The nanobody covered a largely helical surface on a Bacteroides fragilis protein annotated as containing an RNA polymerase alpha subunit C-terminal domain. Hydrophobic side chains made up much of this surface, with charged ones among them. All structures and binding effects described here were computed, and none was measured.

Target: MTLEQADEDIPWLTVKLLSLNLLTELNLETRIKNCLRTLGIITVEDLLRYIKRGGGMRCLSGSRNFGAKSCKTLILELEKIGVMDSDGDSQLFKYIE

Starting nanobody: QVQLVESGGGLVQAGGSLRLSCAASGSISNYNIMGWYRQAPGKERELVAAILSGGSTHYADSVKGRFTISRDNAKNTVYLQMNSLKPEDTAVYYCNFERVSLVGGPLSSTDYWGKGTPVTVSS

A model of the two together, with the target as the first chain:
Amino acid sequence: MTLEQADEDIPWLTVKLLSLNLLTELNLETRIKNCLRTLGIITVEDLLRYIKRGGGMRCLSGSRNFGAKSCKTLILELEKIGVMDSDGDSQLFKYIE
Amino acid sequence: QVQLVESGGGLVQAGGSLRLSCAASGSISNYNIMGWYRQAPGKERELVAAILSGGSTHYADSVKGRFTISRDNAKNTVYLQMNSLKPEDTAVYYCNFERVSLVGGPLSSTDYWGKGTPVTVSS
Repeated sequence: MTLEQADEDIPWLTVKLLSLNLLTELNLETRIKNCLRTLGIITVEDLLRYIKRGGGMRCLSGSRNFGAKSCKTLILELEKIGVMDSDGDSQLFKYIE
Repeated sequence: QVQLVESGGGLVQAGGSLRLSCAASGSISNYNIMGWYRQAPGKERELVAAILSGGSTHYADSVKGRFTISRDNAKNTVYLQMNSLKPEDTAVYYCNFERVSLVGGPLSSTDYWGKGTPVTVSS
């Protein structure tokens, strides 16, 4: 699957945000990074796709002992960079298949 | 600082194919956006295709369905397969790697460019 059908209307700033490496660019605990890595989640795009397909942020906590505190921490860091709001929703989801 | 060397350009008849290569002097996994731009005489440089570090791809409308961007991390090389070439695709094609970062506050990026490889599509 490619982004070519989804990304022709994407602002270039949005493409840059989607490309960010969560594991290097966010101030996340090693435990959170390891959980994301195990799920194959490296970029913002990877994370948002996983969340969208799993029906919400809570899909992370159900499958990996990724508890409510970890979800809250992740939402906070994503909010700081403009990727998510405090409720875990994102304007970027409309660019995710 | 990465050095980028393009190859594979040349003269081809309309309907033909070419494969461009961009060999990087270091690991391409260090870059967020890797892609191809082109510039025809008298025109501004335009995005042709890009591949993100996560594997997602972007294409200009004018090349969708005809061009395919890909990468080989082991060879530190990015490719542009160009099929069904048209005279309008005639341009110098440039490889561009972009590192995107939050270091120093707001979102910023640094671009690295190759010297370009000319492509001429004759009718």

Numbering is sequential along each chain, with no antibody scheme applied. Initially, CDR1 lay against target Trp12, Val15, Lys16 and Ser19, CDR2 reached from target Ile10 to Glu45, and CDR3 covered target Lys16, Leu17, Leu20, Glu25 and Ile81. Each variant was made from the running best, and all mutations were in the binder.

S101G removed a CDR3 side chain that only grazed target Glu25. Versus the running best, the variant was predicted to be an equally good binder and was not kept. Gly101 merely brushed target Leu20 and Glu25, suggesting that the serine had contributed little.

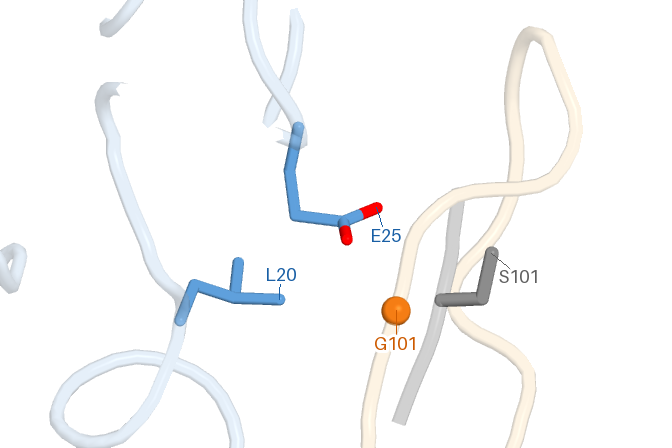
S101G near target Leu20 and Glu25, with the old side chain gray, the new one orange and target residues blue. Throughout, dashed lines are the polar contacts of just the one model drawn; the text counts only contacts that most of the models share.

S56H replaced a CDR2 serine that hydrogen-bonded to target Glu45. With histidine swapped in, the design ended up a weaker binder in the model. No reliable pose emerged, but the bulkier ring may have been unable to reproduce the hydroxyl's bond to the carboxylate.

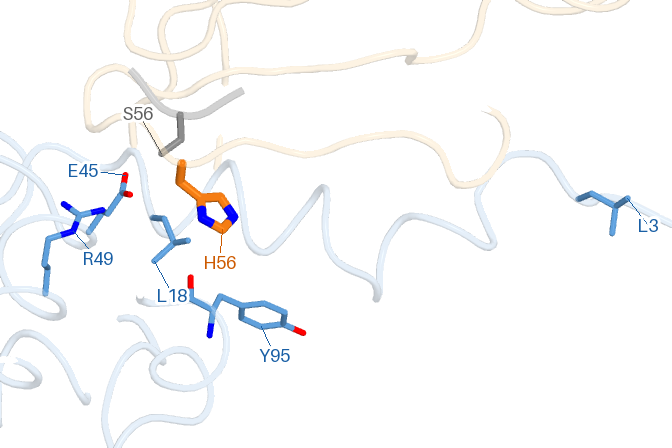
S56H with target Leu3, Leu18, Glu45, Arg49 and Tyr95.

S109K altered a CDR3 serine that hydrogen-bonded to target Lys16. Predicted binding was impaired, and the complex could not be modelled with confidence. The mutation probably traded a hydrogen-bond acceptor for repulsion between two lysines.

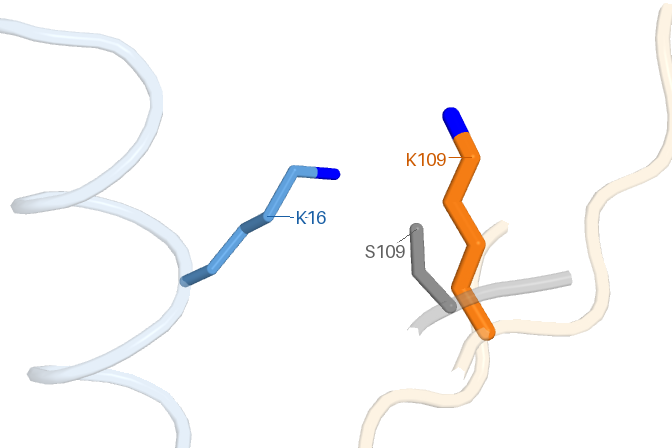
S109K beside target Lys16.

H58F changed a CDR2 histidine that rested against target Ile10. Due to this mutation, the computed interaction was greatly reinforced, and the variant became the running best. Phe58 packed against target Val15, and binder Ser56 gained a backbone hydrogen bond to target Glu45. A nonpolar ring likely suited this hydrophobic patch better than the polar imidazole.

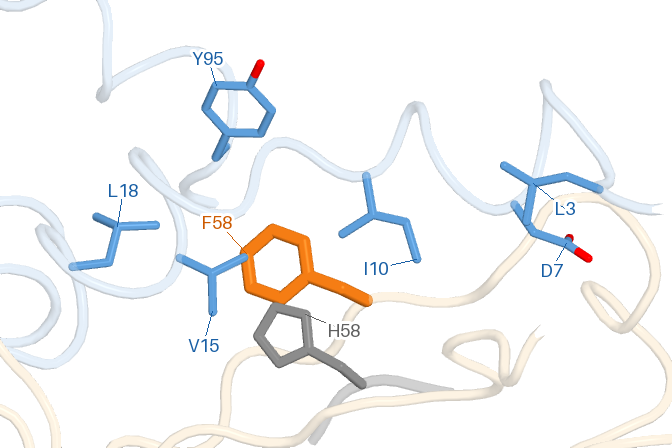
H58F among target Leu3, Asp7, Ile10, Val15, Leu18 and Tyr95.

L52I/G55K changed two CDR2 residues: Leu52 packed against target Leu18, Ser19 and Glu45, while Gly55 skimmed Glu45. Versus the running best, this was predicted to be a much weaker binder. The pose shifted, Ile52 retained only target Ser19, and Lys55 found no lasting partner despite the nearby glutamate. Either the altered branching or the loss of glycine's flexibility could have been responsible.

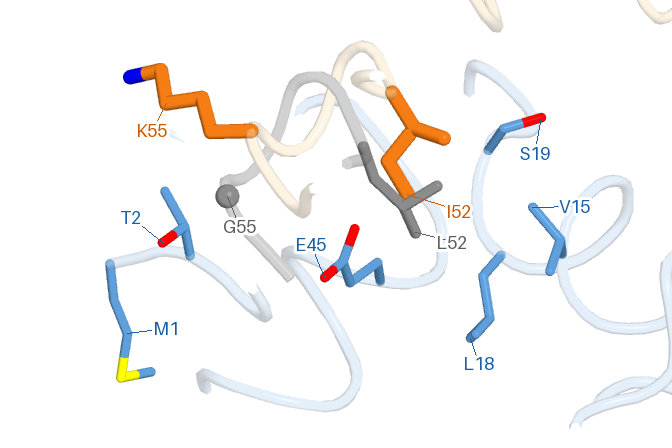
L52I/G55K with target Met1, Thr2, Val15, Leu18, Ser19 and Glu45.

I33R/G55P replaced the same glycine together with CDR1 Ile33, which lay against target Val15, Lys16 and Ser19. Swapping in the pair gave a far weaker predicted binder, with no dependable pose. Arginine may have been repelled by target Lys16, and proline may have distorted the CDR2 turn, but the two effects were not separated.

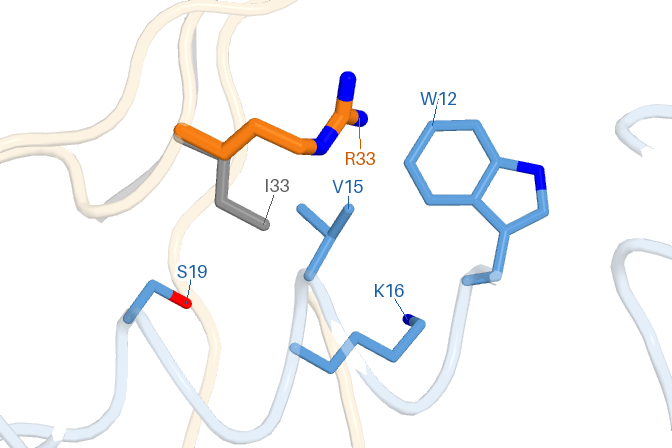
I33R with target Trp12, Val15, Lys16 and Ser19.

P106S changed a CDR3 proline that had no persistent target contact. Modelled binding was improved, and the mutation was carried forward. Ser106 also stayed off the target, but binder Tyr37 now packed against target Trp12 and binder Asp61 gained packing and a backbone hydrogen bond with target Asp9. Binder Ser101 lost a hydrogen bond to target Glu25. The effect was presumably indirect, perhaps through a more flexible loop.

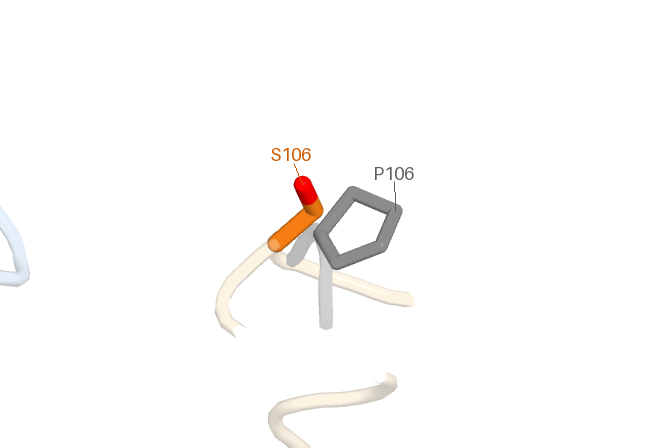
P106S, with no target residue close enough to be drawn.

S101G was then tested on this new background, where the serine lightly touched target Leu20 and Glu25. The predicted interaction was undisturbed, and the running best stood. Glycine made the same marginal contacts, again suggesting a dispensable side chain.

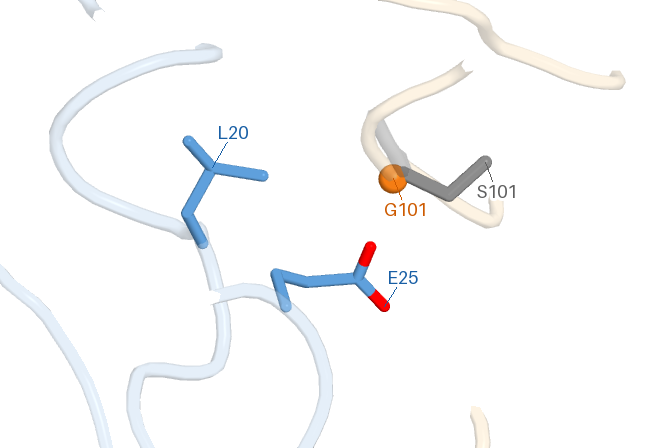
S101G near target Leu20 and Glu25.

Y59H replaced a CDR2 tyrosine at the fringe of target Asp9 and Ile10. Versus the running best, the variant was expected to bind about equally well and was not adopted. Histidine made similarly faint contacts, so the ring's identity probably mattered little.

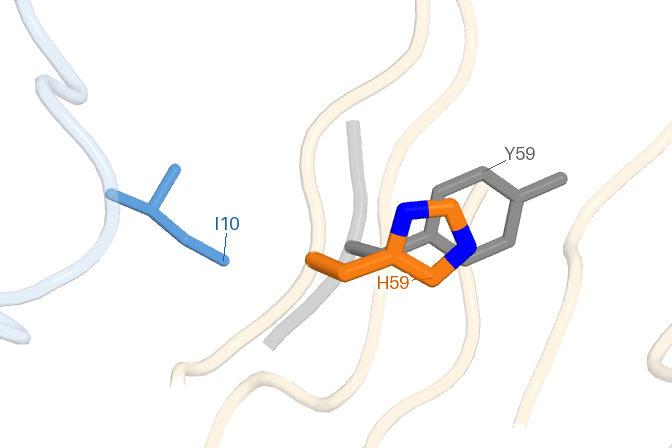
Y59H near target Ile10.

N32Y replaced a CDR1 asparagine that packed against target Ser19 and hydrogen-bonded to its backbone. With tyrosine swapped in, the design was computed to bind much like the running best, which was retained. Tyr32 held no stable contact, and binder Ser109 lost its bond to target Lys16. Gains elsewhere, including binder Tyr31 against target Ile42 and a backbone bond from binder Gly55 to target Glu45, may have offset the losses.

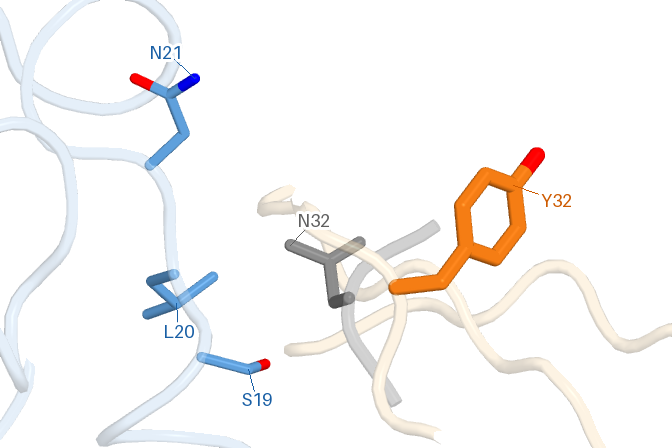
N32Y with target Ser19, Leu20 and Asn21.

L102D/L107F changed two CDR3 leucines. Leu102 packed against target Leu20, Glu25 and Ile81 and made a backbone hydrogen bond to Glu25, while Leu107 lay against target Leu17 and Leu20. Predicted binding was severely impaired, and no trustworthy pose was found. Aspartate would put a negative charge on a hydrophobic patch beside a glutamate, and phenylalanine might crowd the target leucines, although neither was tested alone.

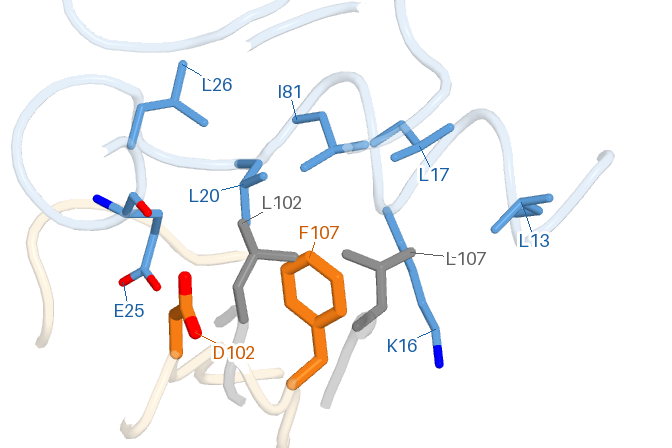
L102D/L107F laid onto the earlier design's pose, with target Leu13, Lys16, Leu17, Leu20, Glu25, Leu26 and Ile81.

S56T/T57A altered neighbouring CDR2 residues. Ser56 hydrogen-bonded to target Glu45 and Arg49, whereas Thr57 had no regular partner. Due to the pair, the modelled interaction was reinforced, and both mutations entered the running best. Thr56 preserved the serine's bonds and Ala57 remained out of contact. Binder Gly55 gained a backbone bond to target Glu45 and binder Tyr31 packed against target Ile42 and Thr43, while binder Asn32 lost target Ser19 and binder Phe58 lost target Ile10. The loop may have settled better around the glutamate, but neither mutation could be credited individually.

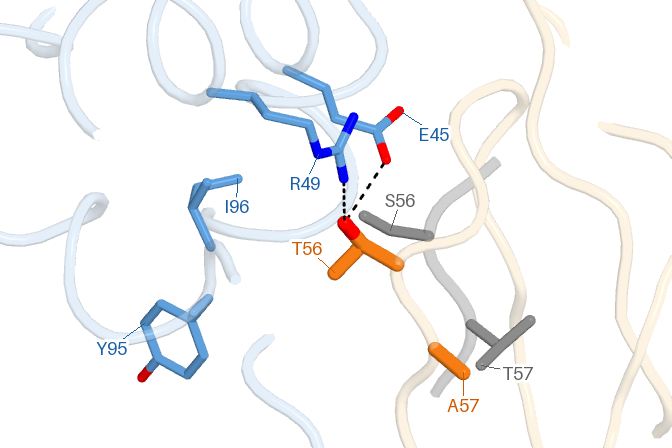
S56T/T57A with target Glu45, Arg49, Tyr95 and Ile96.

I33L substituted an isomer for the CDR1 isoleucine touching target Val15, Lys16 and Ser19. Versus the running best, the variant was predicted to be the weaker binder. Leu33 reached only Val15, suggesting that this site depended on isoleucine's shape as well as its hydrophobicity.

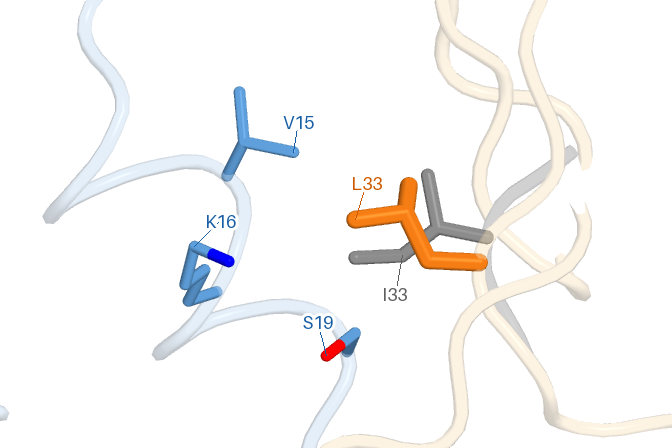
I33L with target Val15, Lys16 and Ser19.

D111N neutralized a CDR3 aspartate with no sustained target contact. Swapping in asparagine left computed binding about level with the running best, and it was not kept. Asn111 was likewise unengaged, so the charge seemed unimportant. Binder Phe58 lost contact with target Thr14, and binder Asp61 lost its backbone bond to target Asp9, without evident cost.

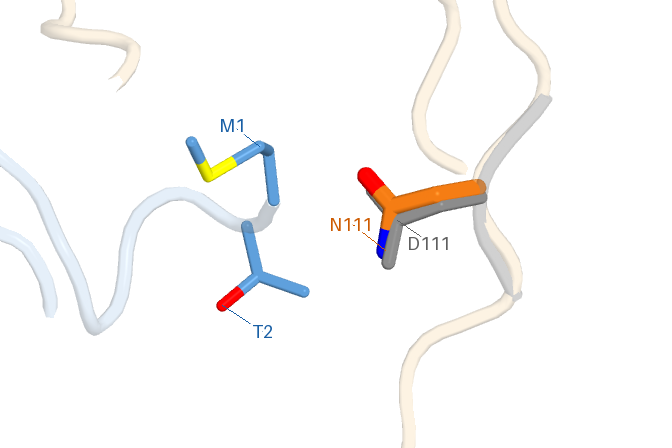
D111N with target Met1 and Thr2.

G54S added a side chain to a CDR2 glycine whose backbone hydrogen-bonded to target Glu45. Predicted binding was impaired. Ser54 still bonded to Glu45, but binder Gly55 lost its backbone bond to that residue, and binder Leu52 lost its packing against target Ser19 and Glu45. The turn probably needed a conformation that glycine adopts more readily.

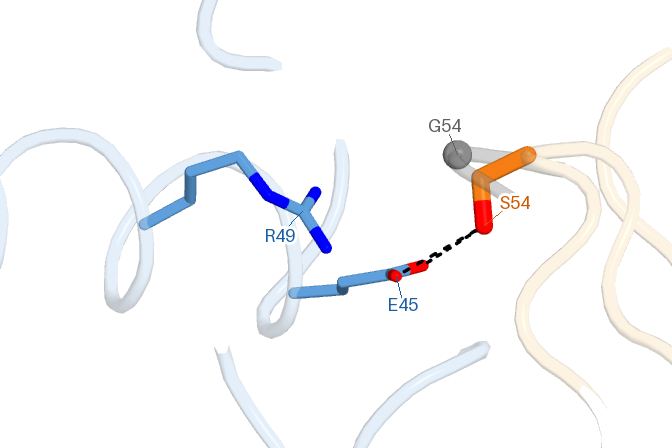
G54S with target Glu45 and Arg49.

S101L enlarged the CDR3 serine at the edge of target Leu20 and Glu25. The modelled interaction was essentially undisturbed, and serine was retained. Leu101 packed against Glu25 and binder Phe58 regained target Ile10. With glycine, serine and leucine performing alike, position 101 appeared too peripheral for extra packing to help.

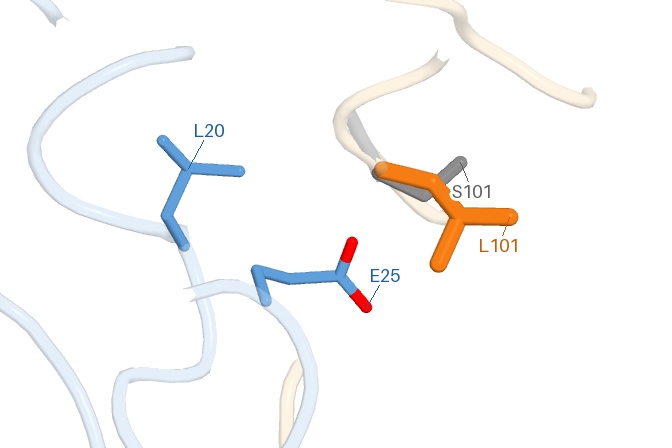
S101L near target Leu20 and Glu25.

L52Q/S53G replaced CDR2 Leu52, which lay against target Leu18, Ser19 and Glu45, and Ser53, which grazed target Thr43 and Glu45. Versus the running best, this was predicted to be a far weaker binder. Gln52 touched target Val15 and hydrogen-bonded to Glu45, while Gly53 made no consistent contact. Packing around target Trp12 rearranged, and binder Gly54 lost its backbone bond to Glu45. The new polar bond may have been poor compensation for leucine's fit, although a loop loosened by glycine could also have contributed.

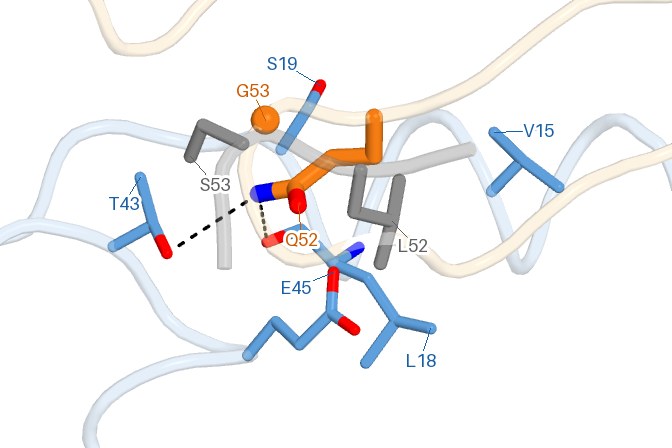
L52Q/S53G with target Val15, Leu18, Ser19, Thr43 and Glu45.

The best design overall carried S56T/T57A/H58F/P106S. It was predicted to bind far better than the starting nanobody, with a confidently modelled interface.

Final nanobody: QVQLVESGGGLVQAGGSLRLSCAASGSISNYNIMGWYRQAPGKERELVAAILSGGTAFYADSVKGRFTISRDNAKNTVYLQMNSLKPEDTAVYYCNFERVSLVGGSLSSTDYWGKGTPVTVSS

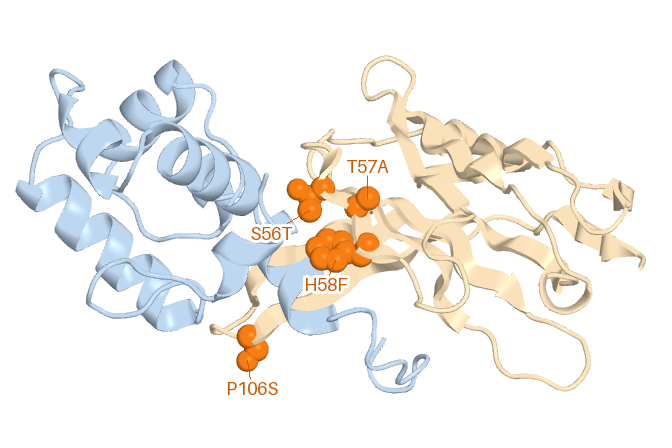
The final complex, with the target pale blue, the binder pale orange and side chains that differ from the start shown as orange spheres.

Overall, the predictions favored well-fitted nonpolar side chains along the target's hydrophobic surface. Binder Phe58, the source of the largest gain from a single mutation, finished against target Pro11, Thr14, Val15 and Tyr95. Binder Ile33 covered target Val15, Lys16 and Ser19, and framework Tyr37 and Leu47 met target Trp12. Binder Leu52 lay against target Leu18, and binder Val100, Leu102 and Leu107 surrounded target Leu20, although the support for these leucines came only from double mutants.

The target's charges were best met by precise polar partners. Target Glu45 was held by the backbone of binder Gly54, Gly55 and Thr56, with a small hydroxyl side chain at 56 also reaching target Arg49. Target Lys16 formed a salt bridge with binder Glu98 and a hydrogen bond with binder Ser109. Binder positions 32, 59, 101 and 111 tolerated the substitutions tried, and serine was preferred to proline at 106, away from the target. The predictions argued against positive charge near target Lys16, histidine at binder position 56, replacing the CDR2 glycines, and changing the shape or polarity of binder Ile33 and the interface leucines.